# Mutating a nanobody against the cobalamin biosynthesis protein CbiX

The target is the cobalamin (vitamin B12) biosynthesis protein CbiX from Oceanospirillaceae, possibly a single domain of it.

Target sequence: MRVLLVLAHGSRVVKSNEEVVALATELSEKMPEYDRVEPCFLELTEPRFSRVLADVATESVTEIVVYPHFLAEGRHVRDDVPDIIRQFESTHPGVKVVLKPYLGMWQGLSDFIAAGLIGKSENIERTILD

Starting nanobody, numbered sequentially along the chain: EVQLVESGGGVVQPGGSLRLSCVASRIGSILEMVAWYRQTPGNQRDWLATITIKGYATYADSVKGRFTVSRDNAKNTVYLQMNSLRPEDTALYYCRDDGTDYWGQGTLVTVSS

This is the structural model for those sequences.
């Protein structure tokens, strides 16, 4: 069983958290190669990253892929996320955790942004109108 | 802050079902992203499920498949349907709007033979 975790910081702004939950749901629909896609948060909002790691580890999980939904390298990406993963791995040696680059490091990000600014309005319009 | 009121708790036999309700205490308060928790004596509140205003739901593994969170936006109400109840589900149940630190009185669920 392969699991994808969509990891965000968490926010007191409810809309921000709802966007992460929606993204995880949409990715679940788009990515049948994962048996589960779950949202999780470092702070403020449930479910917490460390809790979701522990929850999924109680099943027949072979690989957990962590996608950090951050635009830039901050303290959380540099320190907190790897620390939580190392602590989890120390108690779950049979489970492989793959930490992906945060969104801001993705090779195609500038192309995606440029295309959006040129006016692929269907995606931008949907986001604005929501 | 949105103040929420839980209801629908009671005594039920193992294997039984209950539906909890979560409503705003003031007219005009809109439920947004609502989460359900439960608490046993001496322990911290334990997260169970969350539902967004658009209806996306997330569950703790301990209740997945047995509990279903839903909402009726026309009634401004969130529900927790609890099926296949077990004695370990005995707890005080709370709902909370994600953007607030408010906790209501909760509604007691007792699962006993």
């Amino acid at each position: 069983m392969r699991v994808l975790l969509v990891l965000a910081h968490g926010s007191r702004v409810v809309k921000s958290n709802e966007e992460v939950v929606a993204l995880a749901t949409e990715l679940s629909e788009k990515m049948p190669e994962y048996d589960r896609v779950e949202p999780c948060f470092l702070e403020l909002t449930e479910p917490r990253f460390s809790r979701v790691l522990a929850d999924v580890a109680t099943e027949s999980v072979t690989e957990i892929v962590v996608y950090p939904h951050f635009l830039a390298e901050g303290r959380h990406v540099r320190d907190d996320v790897p620390d939580i993963i190392r602590q989890f791995e120390s108690t779950h040696p049979g489970v492989k955790v793959v930490l992906k680059p945060y969104l801001g490091m993705w090779q195609g990000l500038s192309d995606f942004i440029a295309a959006g600014l040129i006016g692929k309005s269907e995606n931008i319009e949907r986001t604005i109108l929501d | 802050e949105v103040q929420l009121v839980e209801s629908g708790g009671g005594v039920v036999q193992p294997g039984g079902s209950l539906r909890l309700s979560c409503v705003a205490s003031r007219i005009g308060s809109i439920l947004e992203m609502v989460a359900w928790y439960r608490q046993t004596p001496g322990n911290q509140r334990d997260w169970l499920a969350t539902i967004t205003i658009k209806g996306y739901a997330t569950y703790a593994d301990s209740v997945k498949g047995r509990f279903t969170v839903s909402r009726d936006n026309a009634k401004n109400t969130v529900y927790l349907q609890m099926n296949s109840l077990r004695p370990e589900d005995t707890a005080l149940y709370y709902c909370r709007d994600d953007g607030t630190d408010y906790w209501g009185q909760g509604t007691l669920v007792t699962v006993s033979s």

All structures and effects on binding described here are computed, and none has been tested by experiment.

## 1. Glu32 to Thr and Ile53 to Ser

In the nanobody's CDR1, Glu32 only grazes target Val14 and Glu18. In CDR2, Ile53 rests against the same glutamate and hydrogen-bonds to it through the backbone. The first variant changes Glu32 to Thr and Ile53 to Ser.

The pair is predicted to be advantageous, and the variant becomes the parent sequence, on which further mutations are made. Thr32 remains peripheral, while Ser53 keeps the backbone bond and adds a side-chain hydrogen bond to target Glu18. Nanobody Asp98 also gains contact with target Val14. A hydroxyl plausibly suits the carboxylate, but the two mutations share the credit.

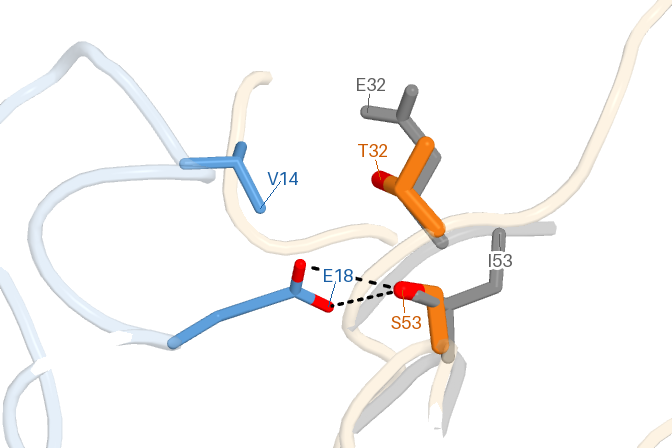
Glu32 to Thr and Ile53 to Ser near target Val14 and Glu18, with old side chains gray, new ones orange and target residues blue. Each close-up shows one of several predicted models, with close polar atoms joined by dashes; the discussion ignores those that don't recur across predictions.

## 2. Asp98 to Phe

Asp98, in CDR3, lies against target Val14 and hydrogen-bonds to target Asn17 and Thr45. It is mutated to Phe.

This variant severely underperforms in silico and is discarded. No reliable binding pose emerges, so its contacts cannot be read. A phenyl ring cannot make the aspartate's hydrogen bonds, and this particular parent may depend on them.

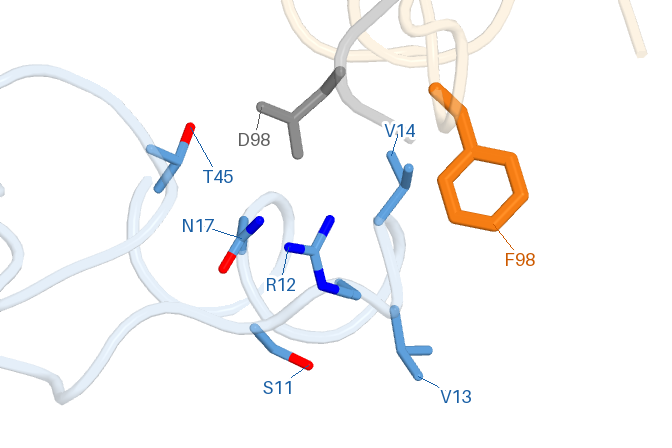
Asp98 to Phe, overlaid on the parent's pose near target Val14, Asn17 and Thr45.

## 3. Tyr56 to Phe

The CDR2 residue Tyr56 leans on Ala22 and Thr25 of a target helix. Mutating Tyr56 to Phe removes only its hydroxyl.

The variant ranks lower, so tyrosine stays. Phe56 touches the same residues, and the contacts therefore do not explain the drop. One possibility is that a ring reaching this far along the helix, toward target Glu26, benefits from a polar tip.

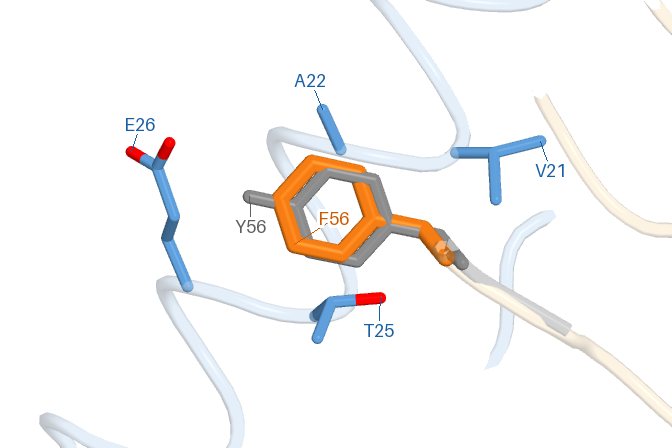
Tyr56 to Phe beside target Ala22, Thr25 and Glu26.

## 4. Met33 to Val and Thr58 to Leu

Met33 of CDR1 spans target Val14, Asn17 and Glu18, while Thr58 of CDR2 meets Pro39 on a target strand. Here Met33 changes to Val and Thr58 to Leu.

The combination is predicted to be highly damaging and is dropped. The nanobody can no longer be placed with confidence. Short, branched valine may lack methionine's reach across the helix, although leucine at 58 could also be responsible.

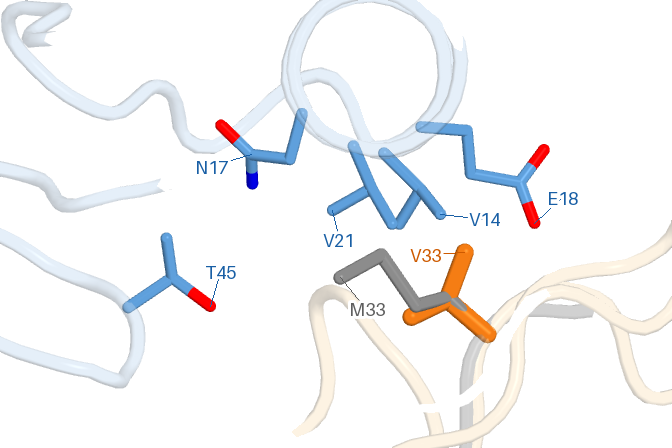
Met33 to Val, overlaid on the parent's pose near target Val14, Asn17 and Glu18.

## 5. Ser53 to Lys

Ser53 engages target Glu18 through both its backbone and its hydroxyl. Mutating it to Lys brings a long, positive side chain near that acid.

The mutation is predicted to be tolerated, with no real change in rank, and the parent keeps serine. Lys53 retains the backbone bond but forms no salt bridge. The serine's side-chain bond thus seems dispensable here, and a nearby opposite charge does not guarantee an ion pair.

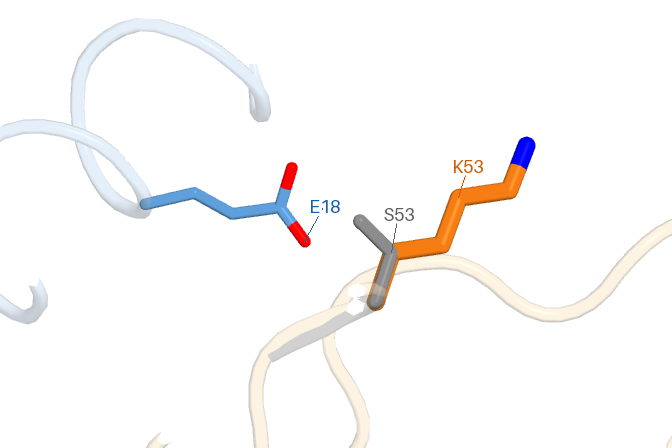
Ser53 to Lys next to target Glu18.

## 6. Met33 to Tyr and Thr50 to His

This variant changes Met33 to Tyr, at the contact with target Val14, Asn17 and Glu18. It also changes Thr50 to His in CDR2, where the threonine just brushes target Glu46.

It ranks far lower, and neither mutation is kept. The model settles on no dependable pose. Two rigid rings replacing a flexible chain and a small one may crowd the interface, but their effects cannot be separated.

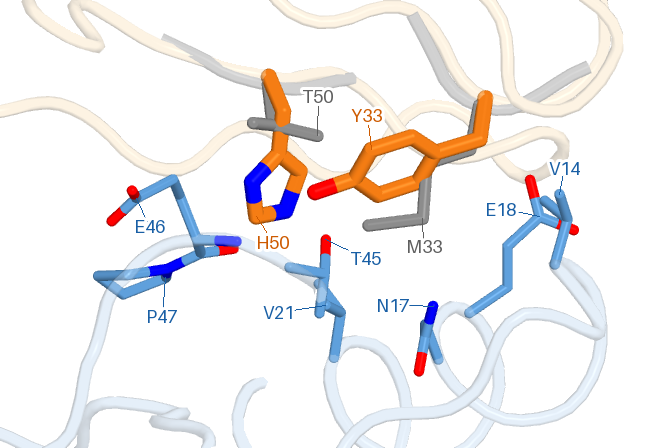
Met33 to Tyr and Thr50 to His, overlaid on the parent's pose near target Val14, Asn17, Glu18 and Glu46.

## 7. Ser53 to Asn and Thr58 to Tyr

Nanobody Ser53, hydrogen-bonded to target Glu18, is mutated to Asn. Thr58, which touches target Pro39, is mutated to Tyr.

The variant underperforms in silico, leaving the parent sequence in place. Tyr58 reaches target Val21, Pro39 and Pro47 and hydrogen-bonds to the backbone of target Glu46. However, Asn53 keeps only the backbone bond to Glu18, and nanobody Asp98 loses its bond to target Thr45. The large ring may gain its contacts by disturbing the fit elsewhere.

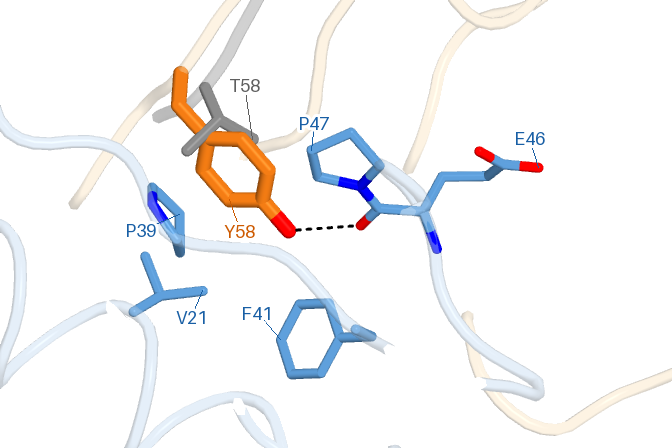
Thr58 to Tyr among target Val21, Pro39, Glu46 and Pro47.

## 8. Gly99 to Pro

Gly99, in CDR3, makes only glancing contact with target Arg12 and Val14. It is mutated to Pro.

Proline is predicted to be very damaging, and glycine is retained. The variant yields no trustworthy pose. Glycine can adopt backbone angles that proline cannot, so the mutation may reshape the loop and displace the neighboring Asp98.

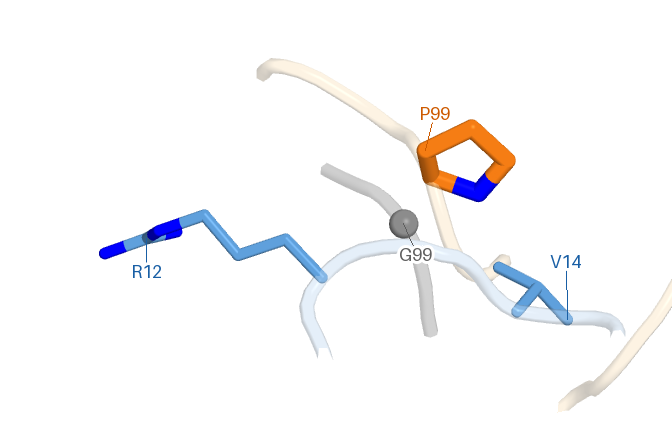
Gly99 to Pro, overlaid on the parent's pose near target Arg12 and Val14.

## 9. Ala57 to Thr

Ala57 lies between the CDR2 contact residues Tyr56 and Thr58 but has no consistent contact of its own. This variant changes Ala57 to Thr.

It outperforms the parent in silico and becomes the new parent sequence. Thr57 only skims target Val21 and Thr25, which hardly explains the gain. Threonine favors an extended backbone and may help hold its neighbors in position.

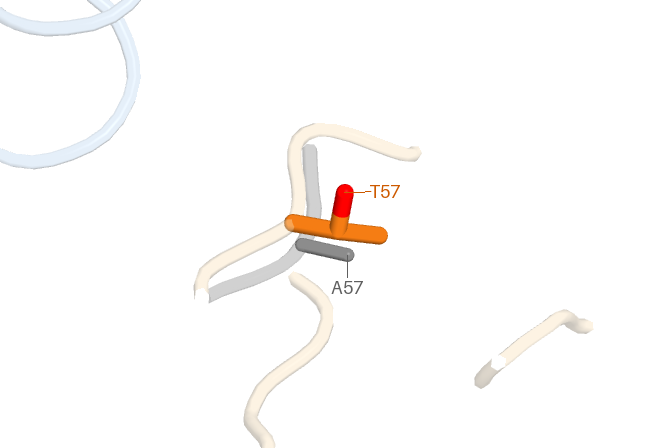
Close-up of Ala57 to Thr, with no target residue near enough to be drawn.

## 10. Thr32 to Ala and Asp98 to Asn

Thr32, at the fringe of target Val14 and Glu18, is mutated to Ala. Asp98, which touches target Val14 and bonds to Asn17 and Thr45, is mutated to its neutral counterpart, Asn.

The variant ranks much lower and is set aside. Both new residues reproduce the old contacts, so these offer no explanation. Losing the charge may weaken the hydrogen bonds at 98, or alanine may support CDR1 less well.

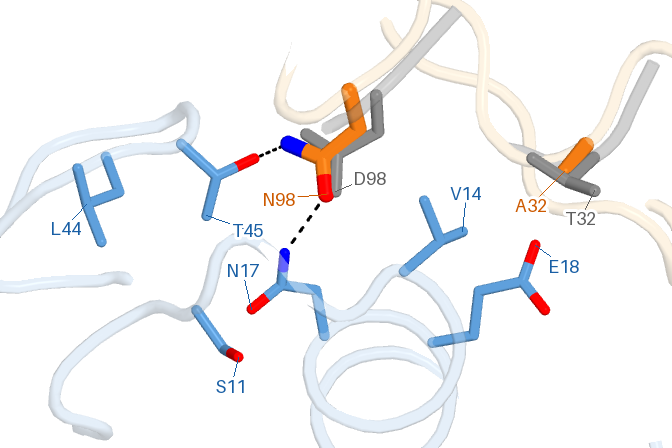
Thr32 to Ala and Asp98 to Asn near target Val14, Asn17, Glu18 and Thr45.

## 11. Tyr56 to Glu and Thr58 to Met

In the current parent, Tyr56 covers target Ala22 and Thr25 and also hydrogen-bonds to target Glu26, while Thr58 sits against target Pro39. The mutations are Tyr56 to Glu and Thr58 to Met.

Together they are predicted to be strongly damaging, and the parent stands. The pose shifts, leaving Glu56 against target Val21 and Met58 across target Val21, Pro39 and Pro47. A carboxylate is probably a poor match for a nonpolar patch flanked by target Glu18 and Glu26. Enlarging residue 58 again accompanies a loss, although it has not been changed alone.

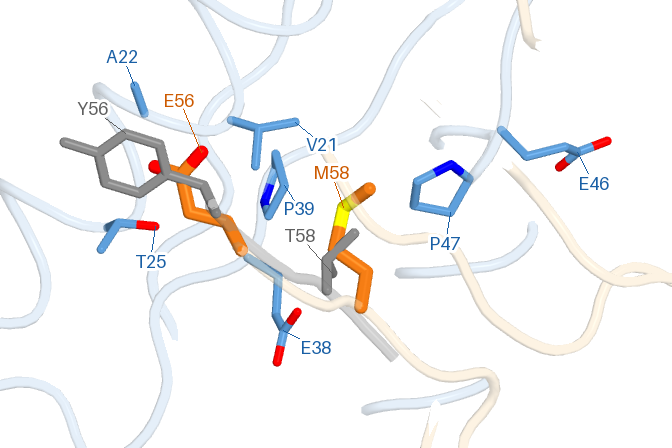
Tyr56 to Glu and Thr58 to Met near target Val21, Ala22, Thr25, Pro39 and Pro47.

## 12. Lys54 to Glu and Tyr56 to Ile

Lys54 of CDR2, which has no persistent target contact, is mutated to Glu. Tyr56 is mutated to Ile, removing the side chain that reaches target Ala22, Thr25 and Glu26.

This variant ranks higher, and both mutations pass into the parent sequence. Glu54 remains clear of the target, while Ile56 settles against target Val21 and Ala22. Nanobody Thr58 now also reaches target Pro47, and framework Asp61 gains a backbone hydrogen bond to target Asp55. A compact aliphatic group may fit the helix more closely than a ring does, though the charge reversal at 54 may contribute too.

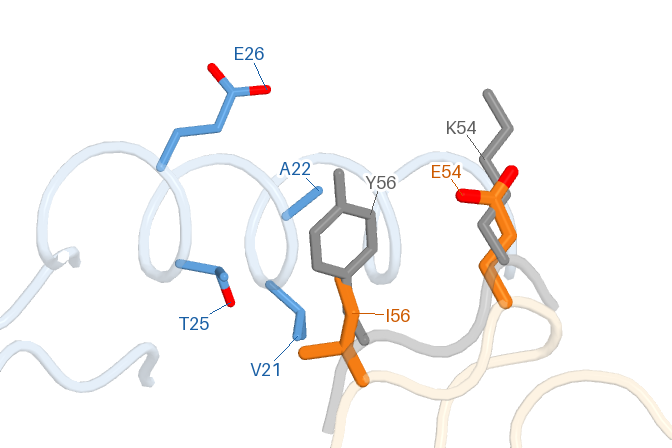
Lys54 to Glu and Tyr56 to Ile, with target Val21, Ala22, Thr25 and Glu26.

## 13. Thr32 to Glu

Thr32 still makes only faint contact with target Val14 and Glu18. Changing Thr32 to Glu restores the starting residue.

The reversion is predicted to be neutral, and threonine stays. Glu32 is just as marginal to the interface. This suggests that the first variant owed its gain mainly to replacing Ile53, although the surrounding sequence has since changed.

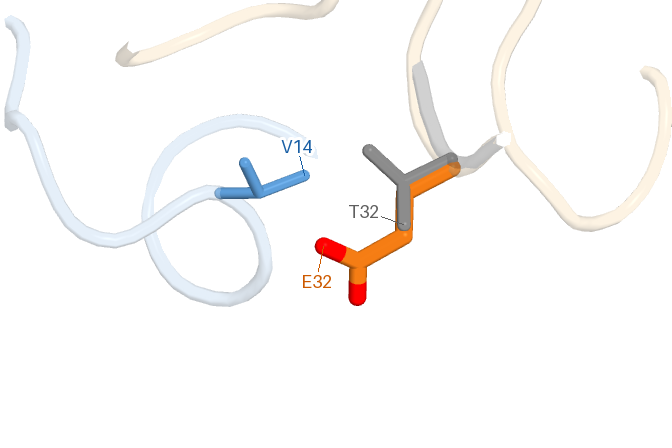
Thr32 to Glu near target Val14.

## 14. Ser53 to Ala and Asp98 to Ser

Ser53 hydrogen-bonds to target Glu18, and Asp98 to target Asn17 and Thr45 while touching Val14. This variant shortens both side chains, changing Ser53 to Ala and Asp98 to Ser.

It underperforms by a wide margin in silico and is not carried forward. Ala53 retains only the backbone bond, and Ser98 has mere passing contact with target Val14, Asn17, Leu44 and Thr45. Because lysine at 53 lost the same bond without cost, the likelier cause is that Ser98 neither bonds to its site nor fills it.

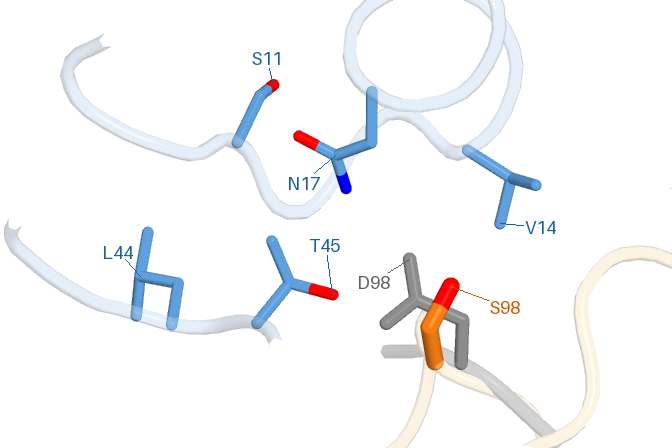
Asp98 to Ser among target Val14, Asn17, Leu44 and Thr45.

## 15. Asp98 to Phe

Asp98, still contacting target Val14, Asn17 and Thr45, is again mutated to Phe. Unlike the parent of variant 2, this one carries Glu54, Ile56 and Thr57.

The mutation is now predicted to be advantageous and enters the parent sequence. Phe98 lies against target Thr45, and framework Tyr37 gains a hydrogen bond to target Glu46, while nanobody Met33 loses contact with target Asn17. The revised CDR2 may hold the nanobody well enough for it to trade the aspartate's bonds for nonpolar contact with the target loop. The same mutation can thus have opposite predicted effects in different parents.

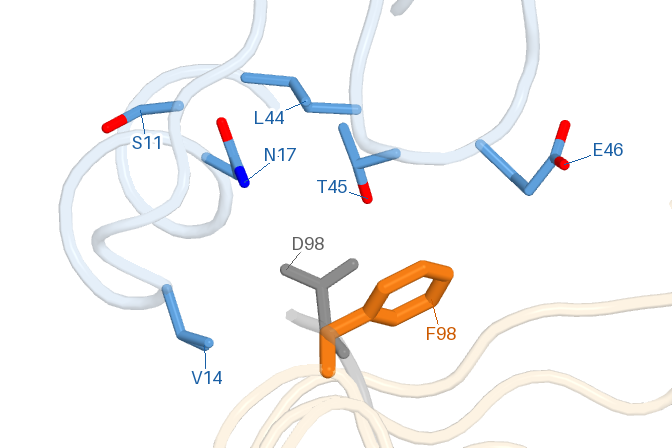
Asp98 to Phe near target Val14, Leu44, Thr45 and Glu46.

## 16. Ser53 to Gly and Ile56 to Val

Ser53 to Gly removes the side chain that bonds to target Glu18. Ile56 to Val trims a carbon from the residue touching target Val21 and Ala22.

The variant ranks lower, so the parent is unchanged. Gly53 preserves the backbone bond, and Val56 reaches Val21 but no longer Ala22. Thinner coverage of the helix, a more flexible CDR2, or both could account for the decline.

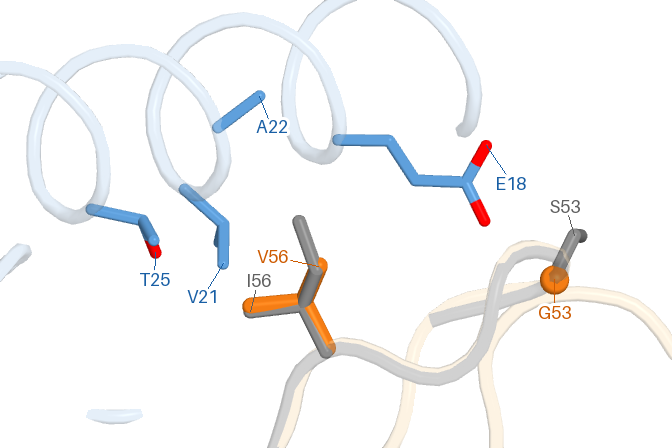
Ser53 to Gly and Ile56 to Val along target Glu18, Val21 and Ala22.

## 17. Phe98 to Arg

Nanobody Phe98, whose ring rests against target Thr45, is mutated to Arg.

Arginine is predicted to be severely damaging and is rejected. No convincing pose is found, despite the possible attraction to target Glu46. A long, charged side chain may be hard to accommodate where the ring fits.

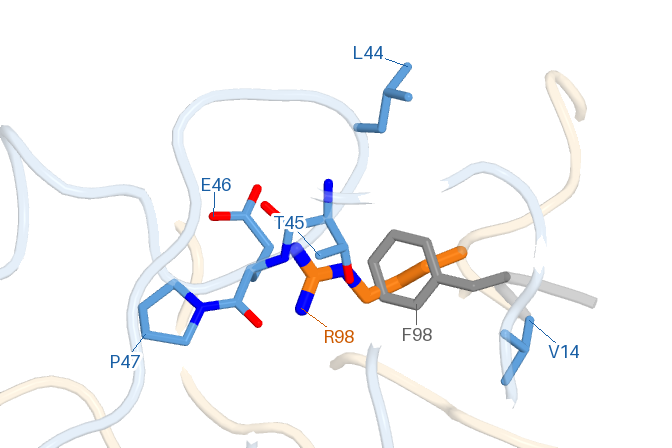
Phe98 to Arg, overlaid on the parent's pose near target Leu44, Thr45 and Glu46.

## 18. Ser53 to Gly and Phe98 to Glu

Ser53, the partner of target Glu18, is mutated to Gly, and Phe98, beside target Thr45, is mutated to Glu.

The pair ranks far below the parent and is discarded. Gly53 keeps only the backbone bond. Glu98 hydrogen-bonds to target Thr45 and nanobody Met33 regains target Asn17, but Tyr37 loses its bond to target Glu46. Glutamate seems to reproduce neither the ring's packing nor aspartate's bond to Asn17, though glycine may share the blame.

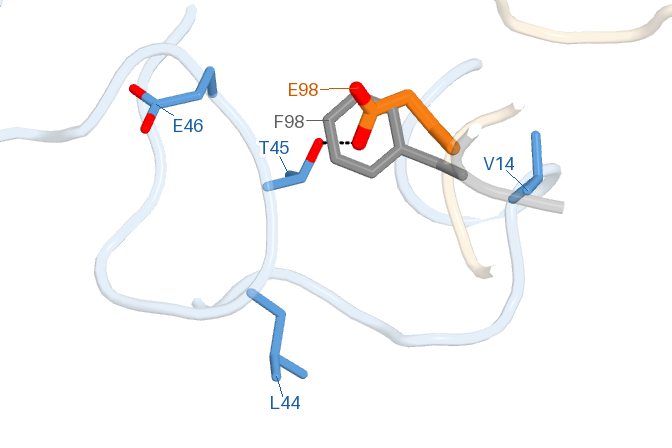
Phe98 to Glu near target Val14, Thr45 and Glu46.

## What the target asks of a binder

Variant 15 is the best design, ranking far above the start with a confidently predicted interface. It carries Glu32 to Thr, Ile53 to Ser, Lys54 to Glu, Tyr56 to Ile, Ala57 to Thr and Asp98 to Phe.

Final sequence: EVQLVESGGGVVQPGGSLRLSCVASRIGSILTMVAWYRQTPGNQRDWLATITSEGITTYADSVKGRFTVSRDNAKNTVYLQMNSLRPEDTALYYCRDFGTDYWGQGTLVTVSS

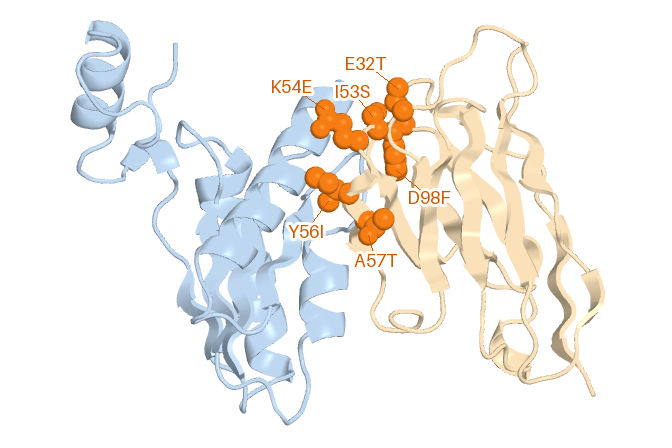
The final complex, with the target pale blue, the nanobody pale orange and side chains that differ from the start shown as orange spheres.

Along the target helix, the predictions favor flexible Met33 against Val14 and Glu18, Thr52 against Glu18 and Val21, and aliphatic Ile56 against Val21 and Ala22. Nanobody residue 53 bonds to Glu18 through its backbone in every resolved pose, and either serine or lysine serves there. Threonine is favored at 57, and also at 58, beside target Pro39 and Pro47. Against target Thr45, phenylalanine is preferred at 98, but only with the revised CDR2.

The framework supplies the rest of the modeled interface, although no variant tests it. Tyr37 and Trp47 cover the target's Glu46 and Pro47, while nanobody Asp46, Asp61 and Lys64 form salt bridges with target Arg51, Arg36 and Glu38, respectively.

The predictions disfavor proline at 99, arginine at 98 and phenylalanine at 56. From paired mutations, they also argue less firmly against replacing Met33, enlarging Thr58, placing glycine at 53, glutamate or valine at 56, or serine, asparagine or glutamate at 98. Overall, they favor side chains that fit closely without disturbing neighboring contacts over those that simply touch more of the target.